# Nanobody variants against a LytR/AlgR family response regulator

The target is a LytR/AlgR family response regulator transcription factor from an unclassified Algoriphagus.

Target sequence: MDNKKANTSAIHNNLFIRENGCLIKIKIDEIEFINTEDVNLKIYLKSKQYTLRNPVKDLMRKLPENQFKKVHKFYIVNLKNIETIKRTEIKINRVIIPLSRHYYNEISTSIKKQTISRNQIQ

Starting nanobody, numbered sequentially like the target: QVQLQESGGGLVQAGGSLRLSCAASGTTLGDYAVGWYRQAPGKQREWVAGIFAGGSTHYADFVKGRFTISRDNAKNTVFLQMNSLKPEDTAVYYCNRGAIHTSSTDGPWGKGTQVTVSS

Structure prediction before any mutation:
């Protein structure tokens, strides 16, 4: 019962950001990907996007461990929302996100437990 | 500081061809996916074609083999060869780098290049 970080993340499936004097609630599982290229981060959901002025590290600190992975110099994806992974691209909903070869190896490792292998023999 | 410049648009008769260019400064396009999008007056901006770093290409259904997207990394430029143009192809054409949005579009957007196809 020592998974306080994981429990806190599950209880806090909401991210709150401040925009125009209001706190806006974002459901973490609905985040598809994050574009980190600009000084302002862009957080993409299915039909909406939000802009966050905080550093990437501050955002990542609020997100569940091992749910969000960097896949490109400027893109972080939510593993829960990935539809397909190819060597140079990831499809999430109606968006195709570039995948760097370096990060392809890392994301493959991150999903290894959930990957059906042809060479698994008991 | 990153700037994308669209060019190659113009006025052309139906059935004609144009080659659009997307040239970049402040970034290397070869590291990204690059997409072409278009917007006609009063319509939503829509995706046309995309090309990825590994050379894989994707096209919207309405293209039907008439357009070809390509990349010249030495020139840091992506091209859209448009053949068999129809009046329905009249729009401002934009390129964008990064994720390819096939149902809705996100900026930032340059000025674009106007393509006008007369009937």
């Amino acid at each position: 019962m020592d998974n306080k970080k994981a429990n806190t993340s599950a209880i806090h499936n909401n991210l709150f950001i401040r925009e125009n004097g209001c706190l806006i609630k974002i459901k973490i599982d609905e985040i598809e990907f994050i574009n980190t290229e600009d000084v302002n981060l862009k957080i993409y959901l299915k039909s909406k996007q939000y802009t966050l002025r905080n550093p990437v590290k501050d955002l990542m600190r609020k997100l569940p461990e091992n749910q969000f992975k960097k896949v490109h110099k400027f893109y972080i994806v939510n593993l829960k929302n990935i539809e397909t992974i190819k060597r140079t691209e990831i499809k999430i909903n109606r968006v195709i996100i570039p995948l760097s070869r370096h990060y392809y190896n890392e994301i493959s490792t991150s999903i290894k437990k959930q990957t059906i292998s042809r060479n698994q023999i008991q | 500081q990153v700037q994308l410049q669209e060019s190659g648009g113009g006025l052309v008769q139906a059935g004609g061809s144009l080659r659009l260019s997307c040239a970049a400064s402040g970034t290397t396009l070869g590291d990204y996916a690059v997409g072409w999008y278009r917007q006609a007056p009063g319509k939503q901006r829509e995706w046309v074609a995309g090309i990825f770093a590994g050379g894989s290409t994707h096209y919207a259904d309405f293209v039907k083999g008439r357009f070809t997207i390509s990349r010249d990394n030495a020139k840091n430029t992506v091209f859209l060869q448009m053949n068999s143009l129809k009046p329905e192809d009249t729009a401002v054409y934009y390129c964008n780098r990064g994720a390819i949005h096939t149902s809705s579009t996100d900026g930032p957007w340059g000025k674009g290049t106007q393509v006008t196809v007369s009937s």

All structures and shifts in binding described here are computed by a model that evaluates predicted interfaces; none is measured.

## F52V/D106Q

Problem: How does the starting nanobody respond to F52V/D106Q, in CDR2 and CDR3?

Solution: Predicted affinity rises sharply, and this variant becomes the running best. Binder F52 lay against target E89, I96 and P98; the smaller valine sits against T88 and E89. Binder Q106 only grazes target Y44 and Q49, giving up aspartate's hydrogen bonds to them and its salt bridge with K42. Elsewhere, binder I100 gains packing on target I96, while binder S56 loses its hydrogen bond to target E89. A better overall fit may outweigh the lost bonds, but neither change is tested alone.

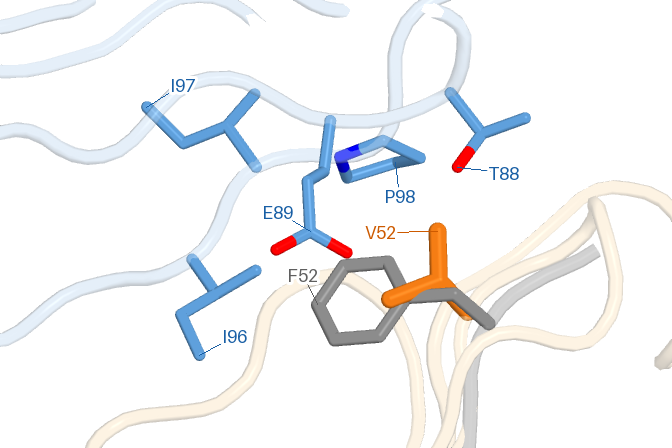
F52V near target T88, E89, I96 and P98, with the old side chain gray, the new one orange and target residues blue. These views use one predicted model apiece and draw its polar contacts as dashes; the text goes by what most predictions agree on, which may be fewer bonds.

## Y32N/G54Y

Problem: What does Y32N/G54Y, in CDR1 and CDR2, do to the running best?

Solution: The predicted effect is strongly negative, and the model cannot place the variant reliably. Binder Y32 hydrogen-bonds to target E37 and rests against E37, H72 and F74, a surface asparagine is probably too small to cover. A tyrosine at binder position 54 might also crowd target T88, which glycine just brushes.

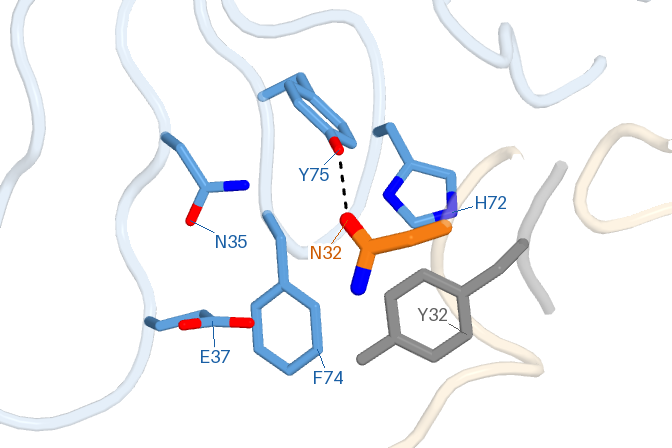
Y32N near target E37, H72, F74 and Y75.

## Y32R/V52A

Problem: How does Y32R/V52A compare with the running best?

Solution: It is far inferior by the score. Binder R32 forms a salt bridge with target E37 and keeps contact with F74, but leaves H72 and brings its positive charge close to K73. Binder A52 loses valine's packing on target T88 and hardly reaches E89. Although binder S56 regains its hydrogen bond to target E89, lost packing and charge repulsion plausibly cost more.

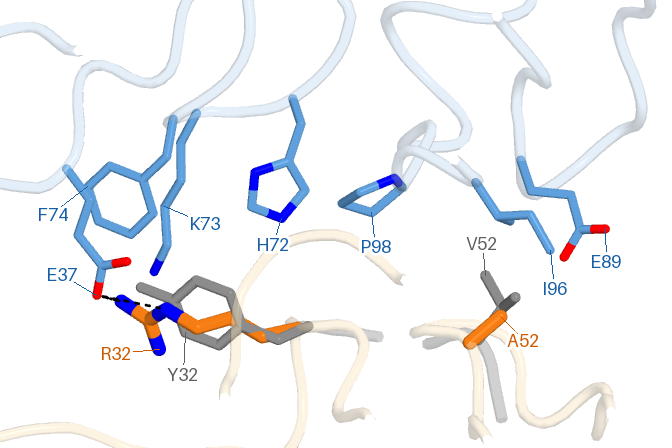
Y32R/V52A near target E37, H72, K73, F74 and E89.

## R97K/G98W

Problem: What follows from R97K/G98W, at neighboring CDR3 positions?

Solution: Predicted affinity falls steeply, with no dependable binding pose. Binder R97 forms a salt bridge with target E37; lysine keeps the charge but has a shorter reach and fewer hydrogen-bond donors. Binder G98 lies lightly against target Y75 and P98, where tryptophan may find no room. Either change could be responsible.

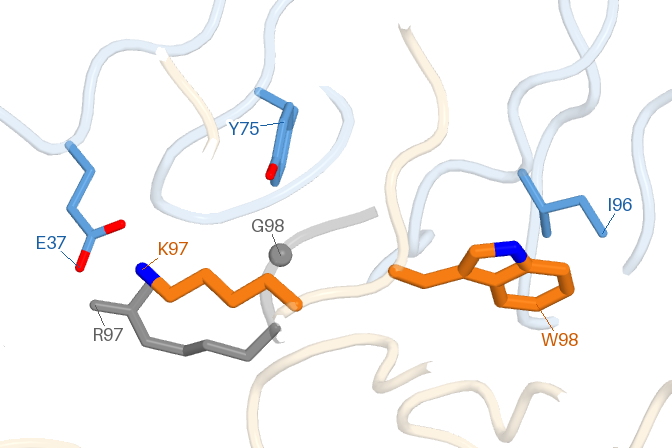
R97K/G98W overlaid on the earlier design's pose, near target E37, Y75 and I96.

## Y32K/G54F

Problem: Is Y32K/G54F computed to be favorable or unfavorable?

Solution: It is computed to be highly unfavorable, and its placement is uncertain. Lysine at binder position 32 could in principle pair with target E37, but offers no flat ring to lay against H72 and F74. As in Y32N/G54Y, removing that ring coincides with adding one beside target T88, so the effects cannot be separated.

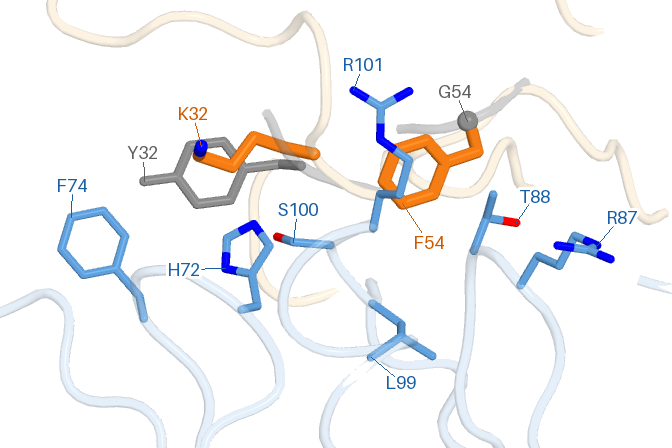
Y32K/G54F superimposed on the earlier design's pose, near target H72, F74, R87 and T88.

## G54D/A99V

Problem: How does the running best fare with G54D/A99V, in CDR2 and CDR3?

Solution: The pair is expected to reduce affinity greatly. Binder D54 gains packing and a hydrogen bond with target T88. Binder V99 adds target F33 and V95 to alanine's contacts with Y75 and I97, but the backbone hydrogen bond to Y75 disappears. One inference is that the branched side chain pushes the loop out of bonding position, though aspartate may contribute to the loss.

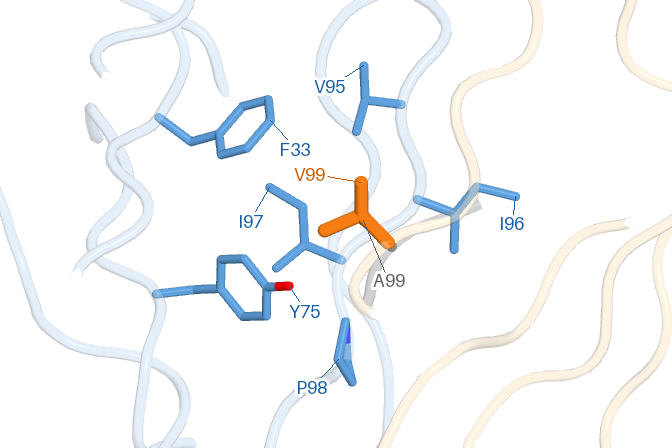
A99V among target F33, Y75, V95 and I97.

## V52F/S56D

Problem: What is the effect of V52F/S56D, both in CDR2?

Solution: Predicted affinity drops markedly, and no trustworthy pose emerges. Restoring phenylalanine replaces binder V52, which fits against target T88 and E89. Binder S56 lies near those same residues, so aspartate there could repel E89. The starting design accommodates F52, which casts suspicion on the new charge without isolating it.

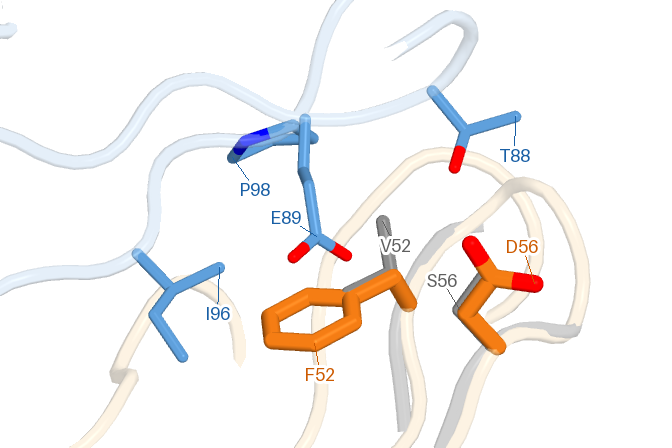
V52F/S56D overlaid on the earlier design's pose, near target T88, E89, I96 and P98.

## A99I/H101A

Problem: Where does the CDR3 variant A99I/H101A stand against the running best?

Solution: By the score, it is much inferior. Like valine, binder I99 contacts target F33, Y75, V95 and I97 but lacks the backbone hydrogen bond to Y75. Binder A101 gives up histidine's packing on target V95 and merely skims R94. The repeated pattern suggests that extra hydrophobic bulk at position 99 comes at the expense of backbone geometry.

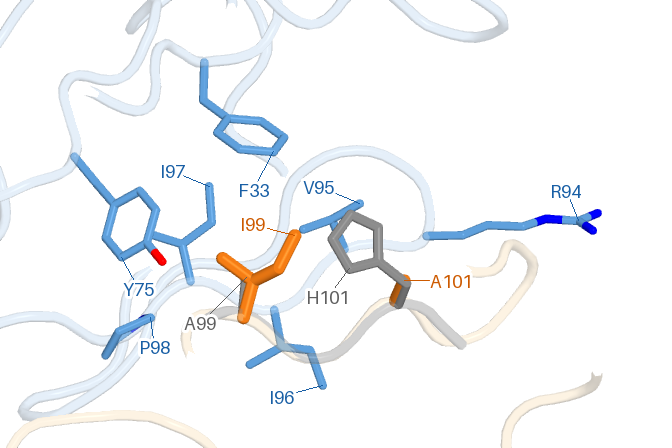
A99I/H101A near target F33, Y75, R94, V95 and I97.

## Y32W/A99S

Problem: Is Y32W/A99S expected to enhance or reduce affinity?

Solution: It is expected to reduce affinity substantially, and the model finds no convincing pose. Tryptophan keeps binder position 32 aromatic but may be too large for the spot against target H72 and F74. Serine keeps binder position 99 small but puts a hydroxyl where alanine's methyl meets target Y75 and I97. Both explanations remain tentative.

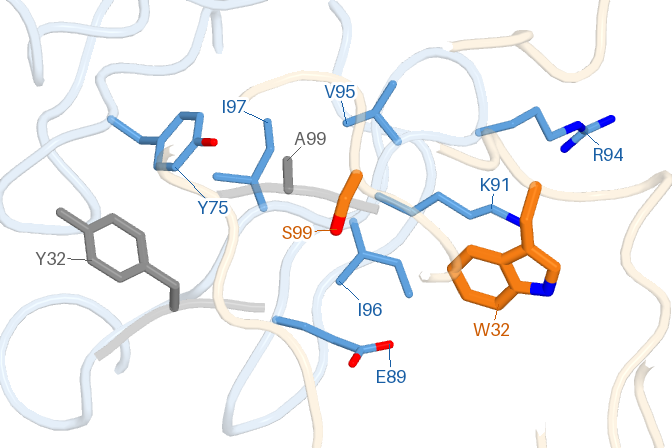
Y32W/A99S, with target Y75, V95, I96 and I97 drawn.

## Y32F/S104R

Problem: What does Y32F/S104R, in CDR1 and CDR3, do to predicted affinity?

Solution: Predicted affinity rises, making this the running best. Binder F32 retains the ring packing on target H72 and F74 while losing contact with E37, so tyrosine's hydrogen bond appears dispensable. Binder S104 had no consistent partner, whereas the long arginine reaches target S47, lying against it and hydrogen-bonding to its backbone. Binder Q106 also gains a hydrogen bond to target Q49. The benefit could come from either change or both.

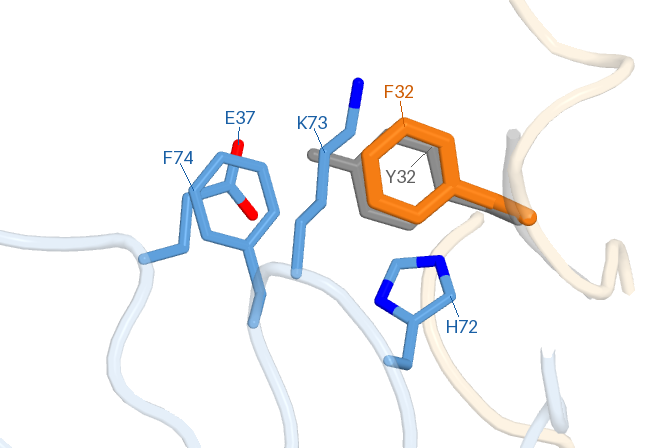
Y32F near target E37, H72, K73 and F74.

## G54K/S103G

Problem: How does G54K/S103G, in CDR2 and CDR3, compare with the running best?

Solution: The predicted effect is positive, and both changes are carried forward. Binder K54 has no lasting target contact, where glycine brushed T88, and binder G103 retains only a trace of serine's packing on target R94. Binder V52 gains packing on target P98, while binder Q106 loses its hydrogen bond to target Q49. These contacts do not readily explain the gain, though they show that position 54 need not be glycine.

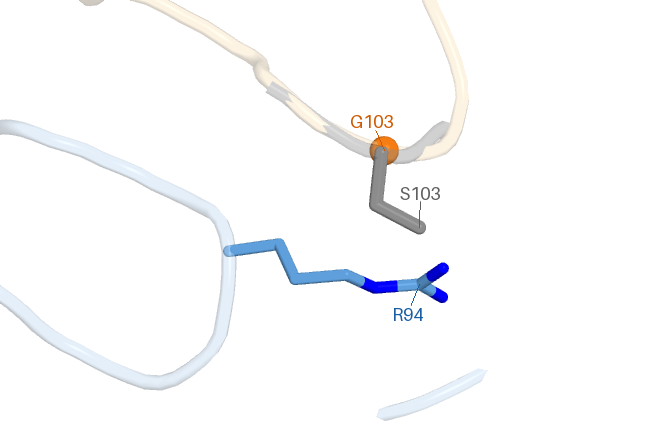
S103G beside target R94.

## V52I/H58S

Problem: What happens when CDR2 receives V52I/H58S?

Solution: The combination is computed to be very unfavorable and yields no reliable pose. Isoleucine adds a carbon to binder V52, which already fits against target T88, E89 and P98. Binder H58 hydrogen-bonds to target E89 and rests on I96, and serine is probably too short to do both. The apparently milder isoleucine change cannot be judged separately.

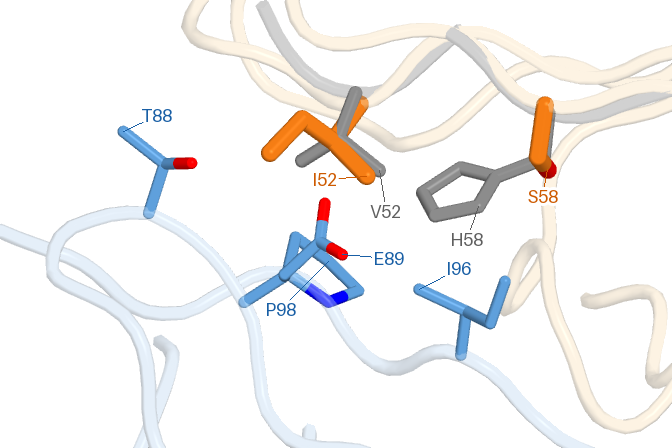
V52I/H58S placed on the earlier design's pose, near target T88, E89, I96 and P98.

## D31Y/S56G

Problem: Which way does D31Y/S56G, in CDR1 and CDR2, move predicted affinity?

Solution: Predicted affinity falls by a wide margin. Binder Y31 keeps the backbone hydrogen bond to target H72 and adds packing on K73, while binder F32 gains contact with target E37. Binder G56, however, cannot make the hydrogen bond to target E89 that serine supplies in the running best. That loss may matter, as may removing a negative charge near target K73.

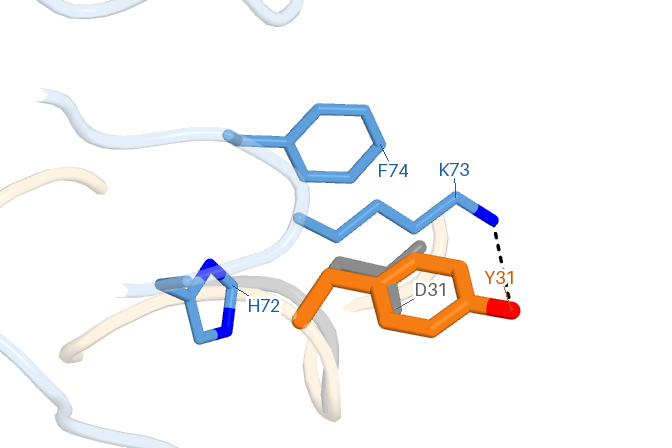
D31Y near target H72, K73 and F74, with the old binder overlaid on the new pose.

## G98K/G103E

Problem: How does CDR3 respond to G98K/G103E?

Solution: The predicted effect is severely negative, with the binder's position left unresolved. Binder G98 lightly touches target Y75 and P98, and binder G103 does the same with target R94. Glutamate might seem a natural partner for that arginine, but no such pairing is established. Both variants that replace G98 fare poorly, hinting that this spot needs glycine's small size or flexibility, although each includes another change.

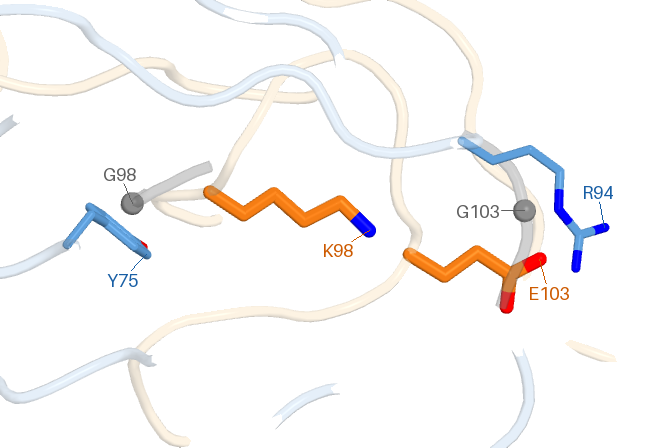
G98K/G103E superimposed on the earlier design's pose, near target Y75 and R94.

## T102N/Q106K

Problem: What is the outcome of T102N/Q106K, both in CDR3?

Solution: The pair is expected to reduce affinity considerably, and no credible pose is found. Binder T102 hydrogen-bonds to the backbone of target R94 through both its own backbone and its side chain, an arrangement asparagine may not reproduce. Binder Q106 rests on target Y44, and lysine there could be repelled by nearby target K42.

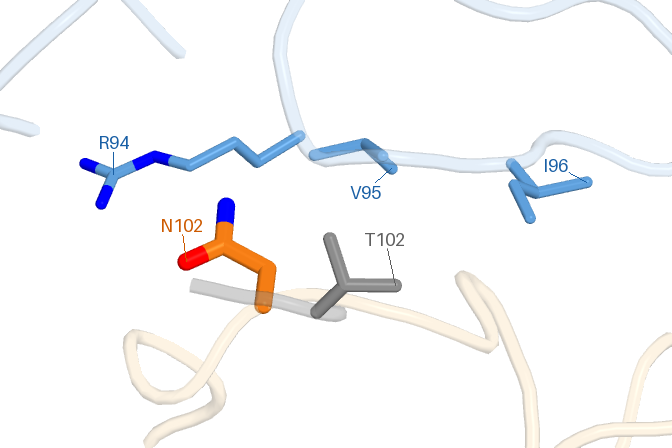
T102N overlaid on the earlier design's pose, near target R94, V95 and I96.

## What the predictions favor

The best design overall is the running best after G54K/S103G, carrying Y32F/F52V/G54K/S103G/S104R/D106Q. It is far superior to the start by the score, and its interface is modelled with confidence.

Final sequence: QVQLQESGGGLVQAGGSLRLSCAASGTTLGDFAVGWYRQAPGKQREWVAGIVAKGSTHYADFVKGRFTISRDNAKNTVFLQMNSLKPEDTAVYYCNRGAIHTGRTQGPWGKGTQVTVSS

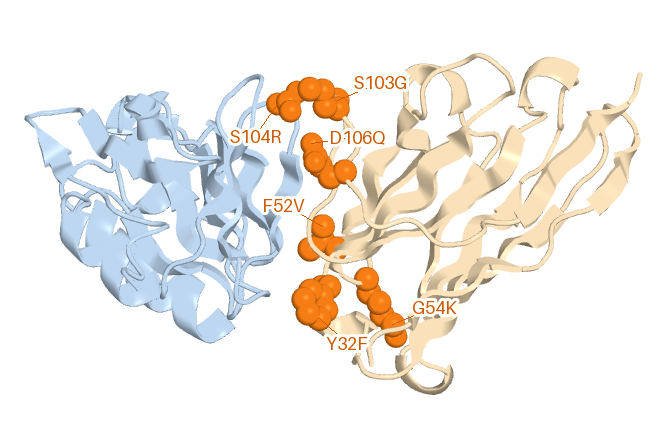
The final complex, with the target pale blue, the binder pale orange and side chains that differ from the start as orange spheres.

Because every variant combines changes, preferences at single positions are inferences. The predictions favor a CDR3 held by backbone hydrogen bonds, from binder A99, I100 and T102 to target Y75, I96 and R94 respectively. That arrangement appears to suit glycine at binder position 98, alanine at 99 and threonine at 102. Around it, binder R97 pairs with target E37, H101 lies against target Y44 and V95, R104 against target S47, and neutral Q106 against target Y44.

In CDR1, the predictions favor a phenylalanine-sized ring at position 32 against target H72 and F74, beside the backbone hydrogen bond from binder D31 to target H72. In CDR2, they favor compact valine at position 52 against target T88, E89 and P98, with binder S56 and H58 hydrogen-bonding to target E89.

They argue against bulk at binder positions 98 and 99, losing the ring at 32, adding a ring at 54, and placing like charges beside target K73 or E89. Extra contacts alone are a poor guide, especially when they cost a backbone hydrogen bond.